The binder covers a patch of phosphoglycolate phosphatase from Verrucomicrobiota, formed by one face of a helix and the loops beside it. The surface mixes hydrophobic side chains with acidic and polar ones. Every structure and outcome here reflects how a prediction sees the interface, and none comes from an experiment.

Target sequence (possibly a single domain of the enzyme): MTLLGFKSGWNGKESRAAALWPLRSGMDWTQVRHVIWDWNGTLLDDAWLCREIMNGQLRKRGLPTLRAERYEAIFDFPVEGYYRKVGFDWKKESFEEAGTEFIVEYEKRKTECRLQIGARELLQQVERAGCSQAVLSAYSHGSLEGFLGHFGVRGYFKSVAGSRNHYAEGKVEDGLRMLQELHVLPSETLLIGDTTHDAEVARAMGVGCVLIPCGHNSRDRLDRCGVEVVAGLGDLALDFLRRK

Starting design, a 64-residue minibinder: MSSRPSSIALIYAALDLLSSFKSAGNDDEEEFDRQLAEFFSPDSPAFQGFRSMFEAWVAERRRR

Predicted structure:
Amino acid sequence: MTLLGFKSGWNGKESRAAALWPLRSGMDWTQVRHVIWDWNGTLLDDAWLCREIMNGQLRKRGLPTLRAERYEAIFDFPVEGYYRKVGFDWKKESFEEAGTEFIVEYEKRKTECRLQIGARELLQQVERAGCSQAVLSAYSHGSLEGFLGHFGVRGYFKSVAGSRNHYAEGKVEDGLRMLQELHVLPSETLLIGDTTHDAEVARAMGVGCVLIPCGHNSRDRLDRCGVEVVAGLGDLALDFLRRK
Amino acid sequence: MSSRPSSIALIYAALDLLSSFKSAGNDDEEEFDRQLAEFFSPDSPAFQGFRSMFEAWVAERRRR
């Protein structure tokens, strides 16, 4: 029982948690040197497709479909739990079966998606501001590289990390490795995402975080994370322009 | 007994395998099946789903 939770000198837990939370406390835009982008729902506008595919699966099973509002309220990681919330019955099928069904359809239709409005312009502006850029995603690494090539945006990124085959490594572990390999300071690094999970990842990495309600999670959920929520990519572009 | 990666990790690993074959232009079905079997039983719907994607890619590649 030793006690990973026992830290000598841990007092005033809210106060210590705030001191250990590096997100946006004391950070300003002029200190940002490195930007780490989430892909799905952040730079890529794919939440509509994910919902359409899930609704197709639900209809096949005679289950109620999701409106955008409910999808954004309940989508979460690990995604197997989300499947249970929407009514999948693991006595009738496995998550592997249902998840593969989703992926087969997503890979077939993924080029119907577009970048989020303003995303290409923002990548250019961040580059002109002198920041390095990277992509960190829970999505398959090989498919992620293909997507970046499809949109012609791969060249903006010094590093790209998606989920890889042999290790069930999480996004946090991939992110920490990315920081180390790039030799960047977490205090100068900003993670930009669209889910509450992205805030958790940023906290664990010790980097700043900004969330945008343009993807998979509702504004209300994002507001409860204790990190800055910016209305859209256009507002981020203005922030980077102002730092000069 | 055995410690297995999560189901989503296996699905993404199989998708990454497919992407690597596509990138390499490798249309060797026996080798794909052999490597895919490391993630899913050949009898499983998941195996059949990824095999179906591979076969579709090979068919499209041959038409071009």
């Amino acid at each position: 029982m030793t006690l990973l939770g026992f830290k000598s000198g841990w007092n005033g837990k809210e106060s210590r948690a705030a001191a250990l939370w590096p997100l946006r406390s004391g950070m300003d835009w002029t200190q940002v040197r490195h930007v780490i982008w989430d892909w799905n729902g952040t730079l890529l506008d794919d939440a509509w497709l994910c919902r359409e595919i899930m609704n197709g699966q639900l209809r096949k099973r005679g289950l109620p479909t999701l409106r955008a509002e409910r999808y954004e309220a309940i989508f979460d990681f690990p995604v197997e739990g989300y499947y249970r919330k929407v009514g999948f019955d693991w006595k009738k099928e496995s998550f592997e079966e249902a998840g593969t069904e989703f992926i087969v359809e997503y890979e077939k239709r993924k080029t119907e998606c577009r970048l989020q409005i303003g995303a290409r312009e923002l990548l250019q502006q961040v580059e002109r501001a002198g920041c390095s850029q990277a992509v960190l995603s829970a999505y398959s690494h090989g498919s992620l590289e293909g997507f970046l090539g499809h949109f012609g945006v791969r060249g903006y990124f010094k590093s790209v990390a998606g989920s890889r085959n042999h290790y069930a490594e999480g996004k946090v572990e991939d992110g920490l490795r990315m920081l180390q390999e790039l030799h960047v300071l977490p205090s100068e690094t900003l993670l930009i995402g669209d889910t509450t999970h992205d805030a958790e990842v940023a906290r664990a990495m010790g980097v700043g975080c900004v969330l945008i309600p343009c993807g998979h999670n509702s504004r209300d959920r994002l507001d409860r994370c204790g990190v800055e929520v910016v209305a859209g990519l256009g507002d981020l572009a203005l922030d980077f322009l102002r730092r000069k | 007994m055995s410690s297995r990666p999560s189901s989503i990790a296996l699905i993404y690993a199989a998708l990454d395998l497919l992407s690597s074959f596509k990138s390499a232009g490798n249309d060797d079905e026996e080798e794909f099946d052999r490597q895919l079997a490391e993630f899913f039983s050949p009898d499983s719907p998941a195996f059949q789903g990824f095999r179906s994607m591979f076969e579709a890619w090979v068919a499209e590649r041959r038409r071009r």

The binder's first helix runs along the patch. Its Ser7, Ile8 and Ile11 sit around the target's Phe95 and Glu96, while its Tyr12 and Leu15 meet the target's Ile103 and Ser140. The third helix rests on the target's Glu97, Thr100 and Val104. Each candidate makes swaps in the binder and is compared with the baseline, the best design so far.

A13L+P45N is expected to be a much weaker binder than the starting design. The binder's Ala13 lies against the target's Asn165, and Pro45, in the third helix, against the target's Glu97. After the swaps, the candidate cannot be placed reliably on the target. Leucine may crowd the loop, or losing the rigid proline may loosen the helix, but the pair cannot be separated.

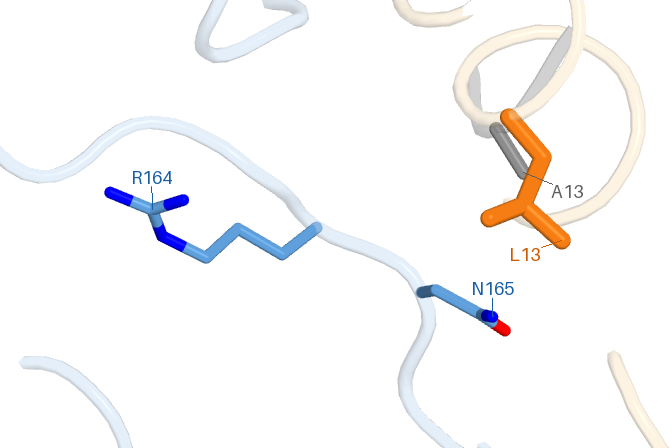
A13L beside the target's Arg164 and Asn165, with the old side chain in gray, the new one in orange and target residues in blue. Each close-up shows one of several predicted models, with close polar atoms joined by dashes; the text follows the consensus of the predictions, so the two can differ.

With I11K+S19F, the prediction is again a far weaker binder. In the first helix, Ile11 nestles against the target's Glu96, Gly99 and Ile103, and Ser19 touches the target's Gly142. No dependable bound structure emerges. Putting a charge in place of a well-packed isoleucine is a plausible cause, although the bulky phenylalanine could also contribute.

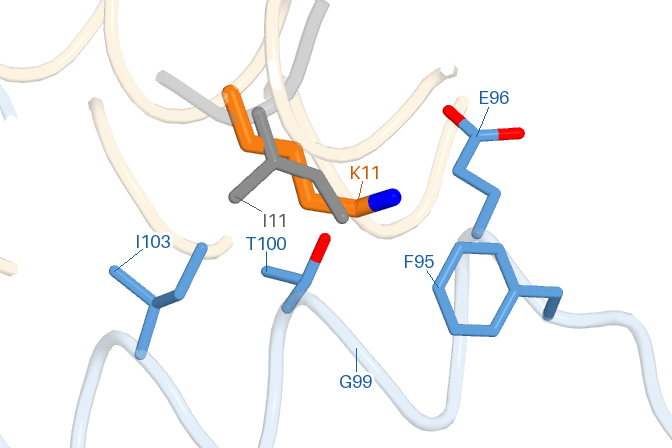
I11K among the target's Phe95, Glu96, Gly99, Thr100 and Ile103.

S19N+A46R is also expected to bind much more weakly. Ser19 gives way to a somewhat larger amide, and Ala46, which holds the third helix close to the target's Thr100, becomes long and charged. The binding mode turns uncertain. Arginine may not fit where a methyl group sat, though neither swap is tested alone.

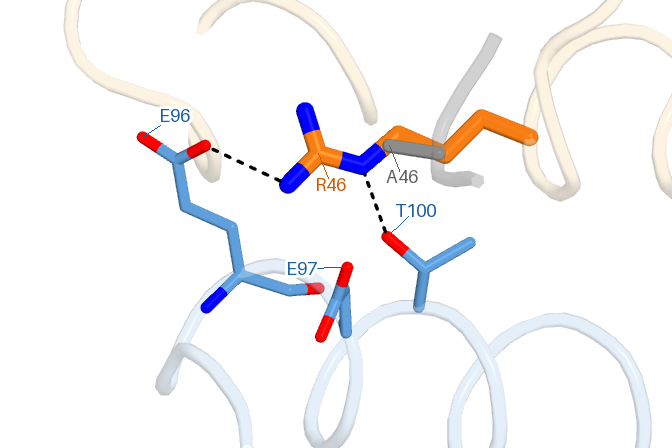
A46R with the target's Glu96, Glu97 and Thr100.

A weaker binder is the expectation for Y12Q+L15V. Tyr12 rests on the target's Ile103, Tyr139 and Ser140, whereas glutamine instead hydrogen bonds to the backbone of the target's Ala138. Valine at 15 keeps the target's Ile103 and Ser140 but falls short of Glu107 and Ser143. Nearby, the binder's Phe50 gains the target's Ile103, and Ile11 loses the target's Glu96. Both swaps shrink side chains at the center of the interface, and the new bond apparently does not cover the loss.

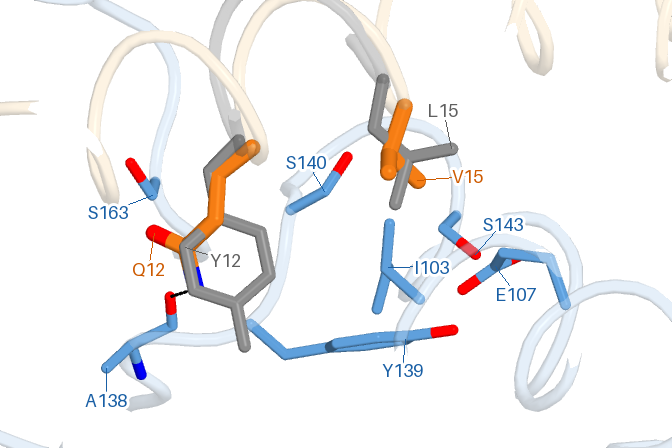
Y12Q+L15V with the target's Ile103, Glu107, Ala138, Tyr139, Ser140 and Ser143.

Y12N on its own is expected to be a weaker binder. Asparagine makes the same bond to the target's Ala138 backbone and touches Ser163, but gives up the ring's contacts with Ile103, Tyr139 and Ser140. This suggests that hydrophobic coverage is worth more here than a hydrogen bond, which water can also supply.

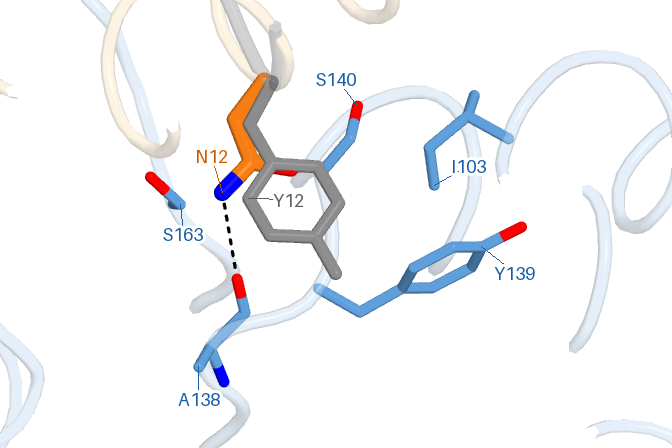
Y12N with the target's Ile103, Ala138, Tyr139, Ser140 and Ser163.

L15A gives what is expected to be a much weaker binder. Leu15 spans the target's Ile103, Glu107, Ser140 and Ser143, bridging the target's helix and the neighboring loop. With alanine, no convincing complex is predicted. A methyl group probably leaves this central space unfilled.

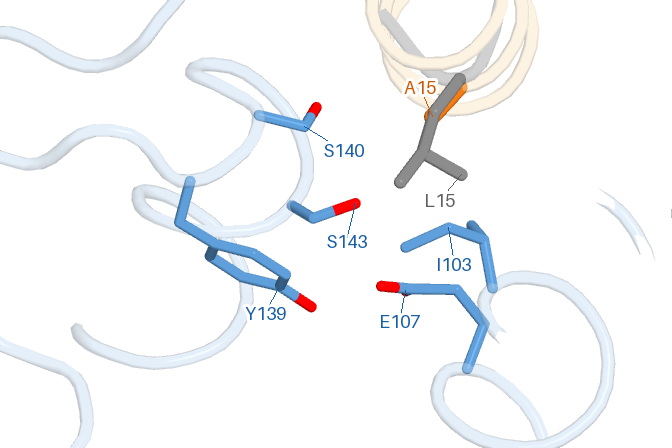
L15A with the target's Ile103, Glu107, Tyr139, Ser140 and Ser143.

S19Y is expected to be a stronger binder, and it becomes the baseline. Serine reaches only the target's Gly142. Tyrosine keeps that contact, lays its ring against the target's Glu107 and Ser143, and hydrogen bonds to Glu107 and Lys110. A ring tipped with a hydroxyl seems well suited to this charged edge, offering both surface and a polar partner. The binder's Leu15 also gains the target's Tyr139, while Tyr12 loses the target's Ser140 and Asp16 loses its bond to the target's Gly142 backbone.

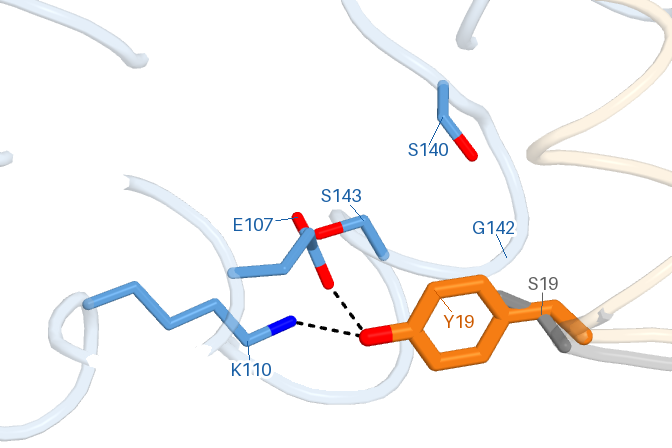
S19Y with the target's Glu107, Lys110, Ser140, Gly142 and Ser143.

For A13G, expected binding is about level with the new baseline, so alanine stays. Where Ala13 leans on the target's Asn165, glycine only grazes Asn165 and His166, and the binder's Phe39 picks up a contact with that histidine. The methyl group seems to add little, or the new contact makes up for it.

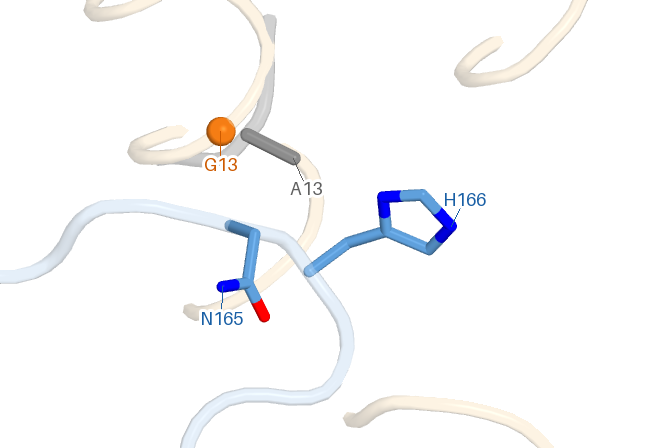
A13G beside the target's Asn165 and His166.

I8A+Y12R is expected to be a far weaker binder. Position 8, in the first helix, still touches the target's Phe95, though with a smaller side chain. Arginine at 12 trades the contact with the target's Tyr139 for a hydrogen bond to Ser163. The binder's Leu15 loses Tyr139 as well, while Asp16 regains its bond to the target's Gly142 backbone. Uncovering Tyr139 may be the main cost, but the trimmed isoleucine cannot be ruled out.

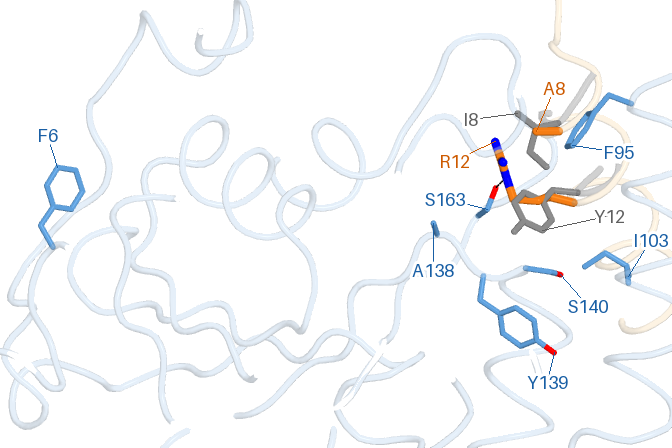
I8A+Y12R with the target's Phe95, Ile103, Tyr139, Ser140 and Ser163.

Y12E+D16Q likewise comes out as a much weaker binder in the prediction. In the baseline, Tyr12 meets the target's Tyr139 and Asp16, a helical turn away, meets the target's Arg164. The candidate has no trustworthy position on the target. It puts a charge at a hydrophobic contact and removes an acid beside an arginine, and either could hurt.

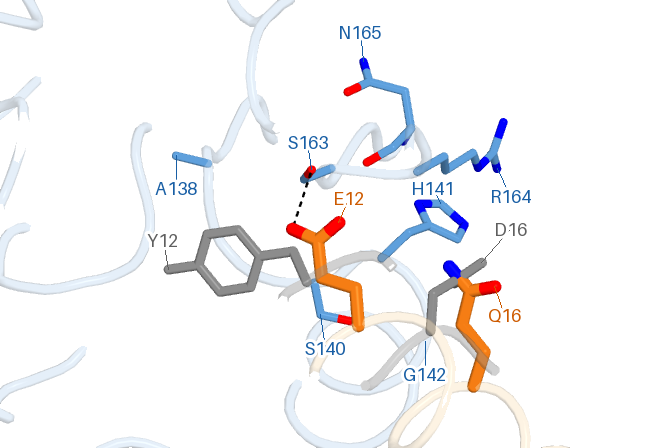
Y12E+D16Q with the target's Ala138, Ser140, Gly142, Ser163, Arg164 and Asn165.

A9Q+D16Y is expected to bind far more weakly. Ala9, in the first helix, has no consistent partner, whereas glutamine touches the target's Tyr167 and hydrogen bonds to the backbone of Tyr167 and Glu169. Tyrosine at 16 extends from the target's Arg164 to His141 and Asn165. These added contacts do not explain the result. The binder's Leu15 does lose the target's Tyr139, and the acid near Arg164 is gone, so gains at the rim may come at the expense of a better fit.

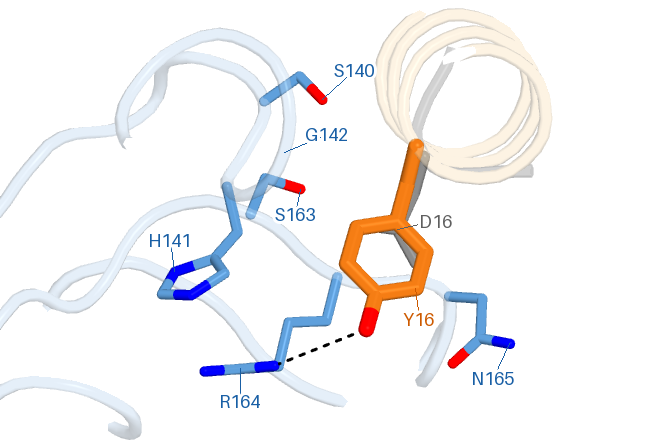
D16Y with the target's Ser140, His141, Gly142, Arg164 and Asn165.

I8P+Y12L is expected to be neither a stronger nor a weaker binder, and it is not kept. Proline still meets the target's Phe95, which the binder's Ile11 now touches too, and leucine takes over the contact with the target's Tyr139. Position 12 apparently need not be aromatic if it stays hydrophobic. Proline may be tolerated because it falls near the start of the helix, though the two swaps could also offset each other.

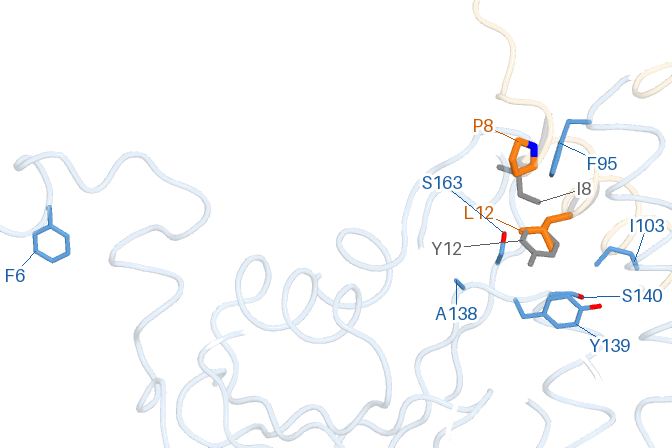
I8P+Y12L with the target's Phe95, Ile103, Tyr139, Ser140 and Ser163.

A much weaker binder is expected from L15F. Leu15 now sits among the target's Ile103, Glu107, Tyr139 and Ser140, and with phenylalanine the prediction cannot settle on a bound arrangement. Since alanine also fares badly, the site seems to select for size and shape, with a rigid ring too bulky and a methyl too small.

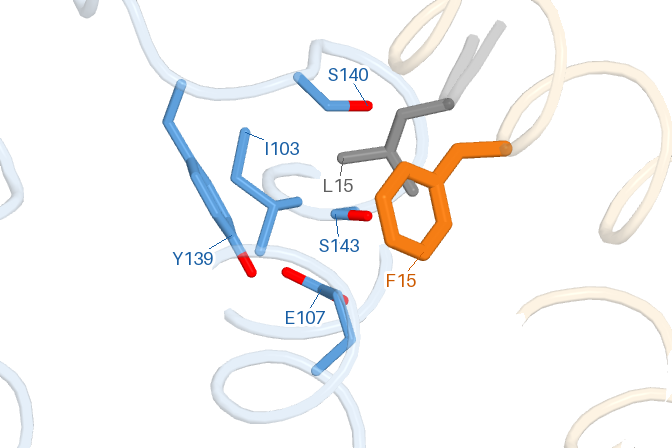
L15F with the target's Ile103, Glu107, Tyr139, Ser140 and Ser143.

F40I makes for a weaker binder, as modelled. Phe40, in the loop after the binder's second helix, lies against the target's Glu96, and isoleucine keeps no regular contact with the target. The shorter, branched side chain probably lacks the reach to cover the glutamate's carbon stem.

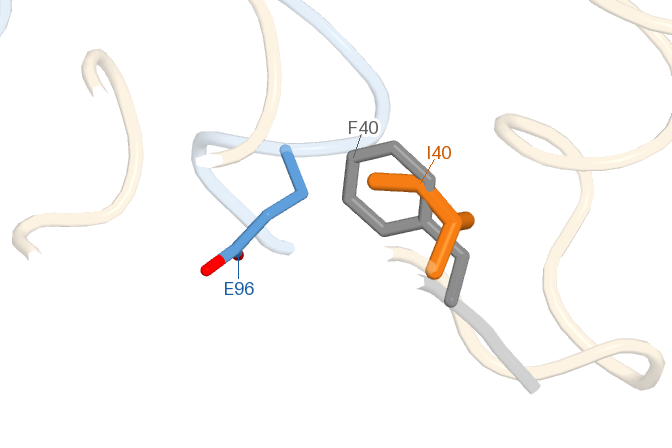
F40I beside the target's Glu96.

F39Y is expected to be an equally good binder, and the baseline stays as it is. Phe39, in the second helix, has no lasting hold on the target, while tyrosine touches the target's His166 and hydrogen bonds to it. The binder's Ala13 also gains His166, but Met53 loses the target's Glu107. A bond at the rim may be worth little, or the gains and loss may cancel.

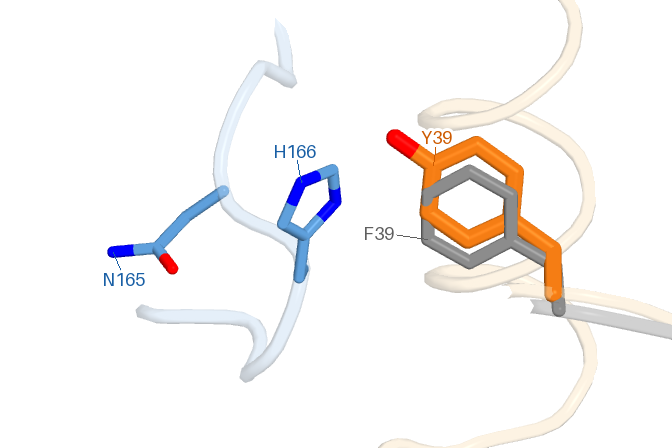
F39Y beside the target's Asn165 and His166.

With Y12L+P45K, a stronger binder is expected, and both swaps join S19Y in the baseline. Leucine keeps the contact with the target's Tyr139, and lysine, like proline before it, lies against the target's Glu97. The unchanged partners do not account for the gain. A positive charge may suit this acidic stretch, although no salt bridge appears. Y12L made no difference when paired with I8P, which hints at a role for lysine, but neither swap is isolated.

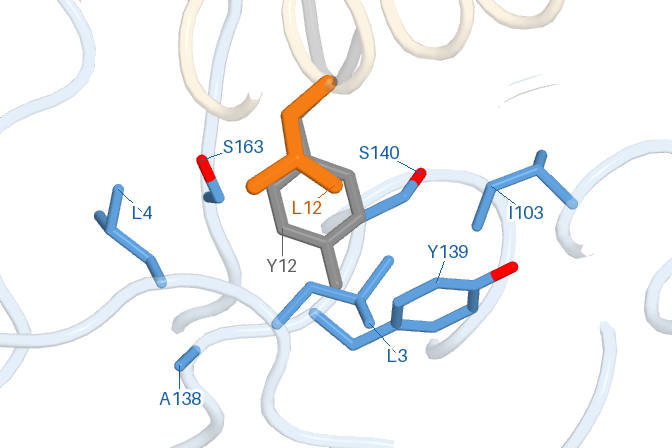
Y12L with the target's Ile103, Ala138, Tyr139, Ser140 and Ser163.

A46P is expected to be a much weaker binder than that baseline. Ala46 sits against the target's Thr100, and with proline the complex is no longer predicted with any certainty. Proline lacks a backbone hydrogen bond donor and adds a rigid ring, so it may distort the third helix or crowd this close contact.

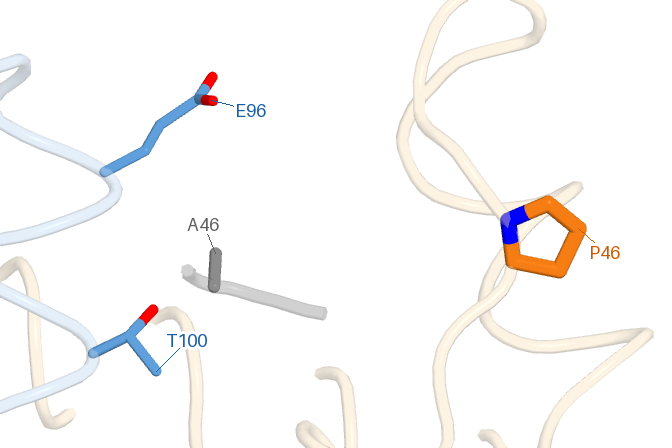
A46P, laid onto the earlier design's pose, with the target's Glu96 and Thr100.

The best design overall carries Y12L+S19Y+P45K. It is expected to be a much stronger binder than the starting design, and its interface is predicted with confidence.

Final sequence: MSSRPSSIALILAALDLLYSFKSAGNDDEEEFDRQLAEFFSPDSKAFQGFRSMFEAWVAERRRR

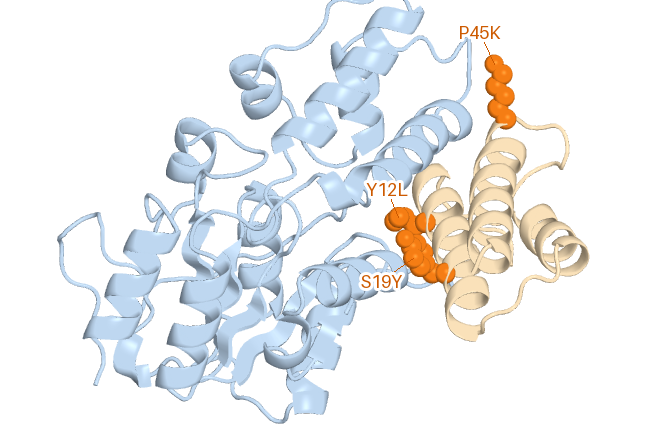
The whole final complex, with the target in pale blue, the binder in pale orange and the side chains that differ from the start as orange spheres.

Against this target, the predictions favor a first helix with a closely fitted hydrophobic center. Binder position 15 wants leucine among the target's Ile103, Glu107, Tyr139 and Ser140. Position 12 takes leucine or tyrosine against the target's Tyr139, and Ile11 is best left covering the target's Gly99 and Ile103. At the edge, tyrosine at 19 gives the clearest single gain, combining ring contact with hydrogen bonds to the target's Glu107 and Lys110.

Around that center, the predictions favor phenylalanine at binder position 40 against the target's Glu96 and alanine at 46 against the target's Thr100. On the less certain evidence of paired swaps, they also favor lysine at 45 near the target's Glu97, aspartate at 16 near the target's Arg164, and a small residue at 13.

The swaps to avoid are polar or charged residues at 12, a smaller or bulkier side chain at 15, proline at 46, and possibly a charge at 11 or 46. New hydrogen bonds to the target's loops bring no predicted benefit in these candidates, least of all when they replace hydrophobic contact.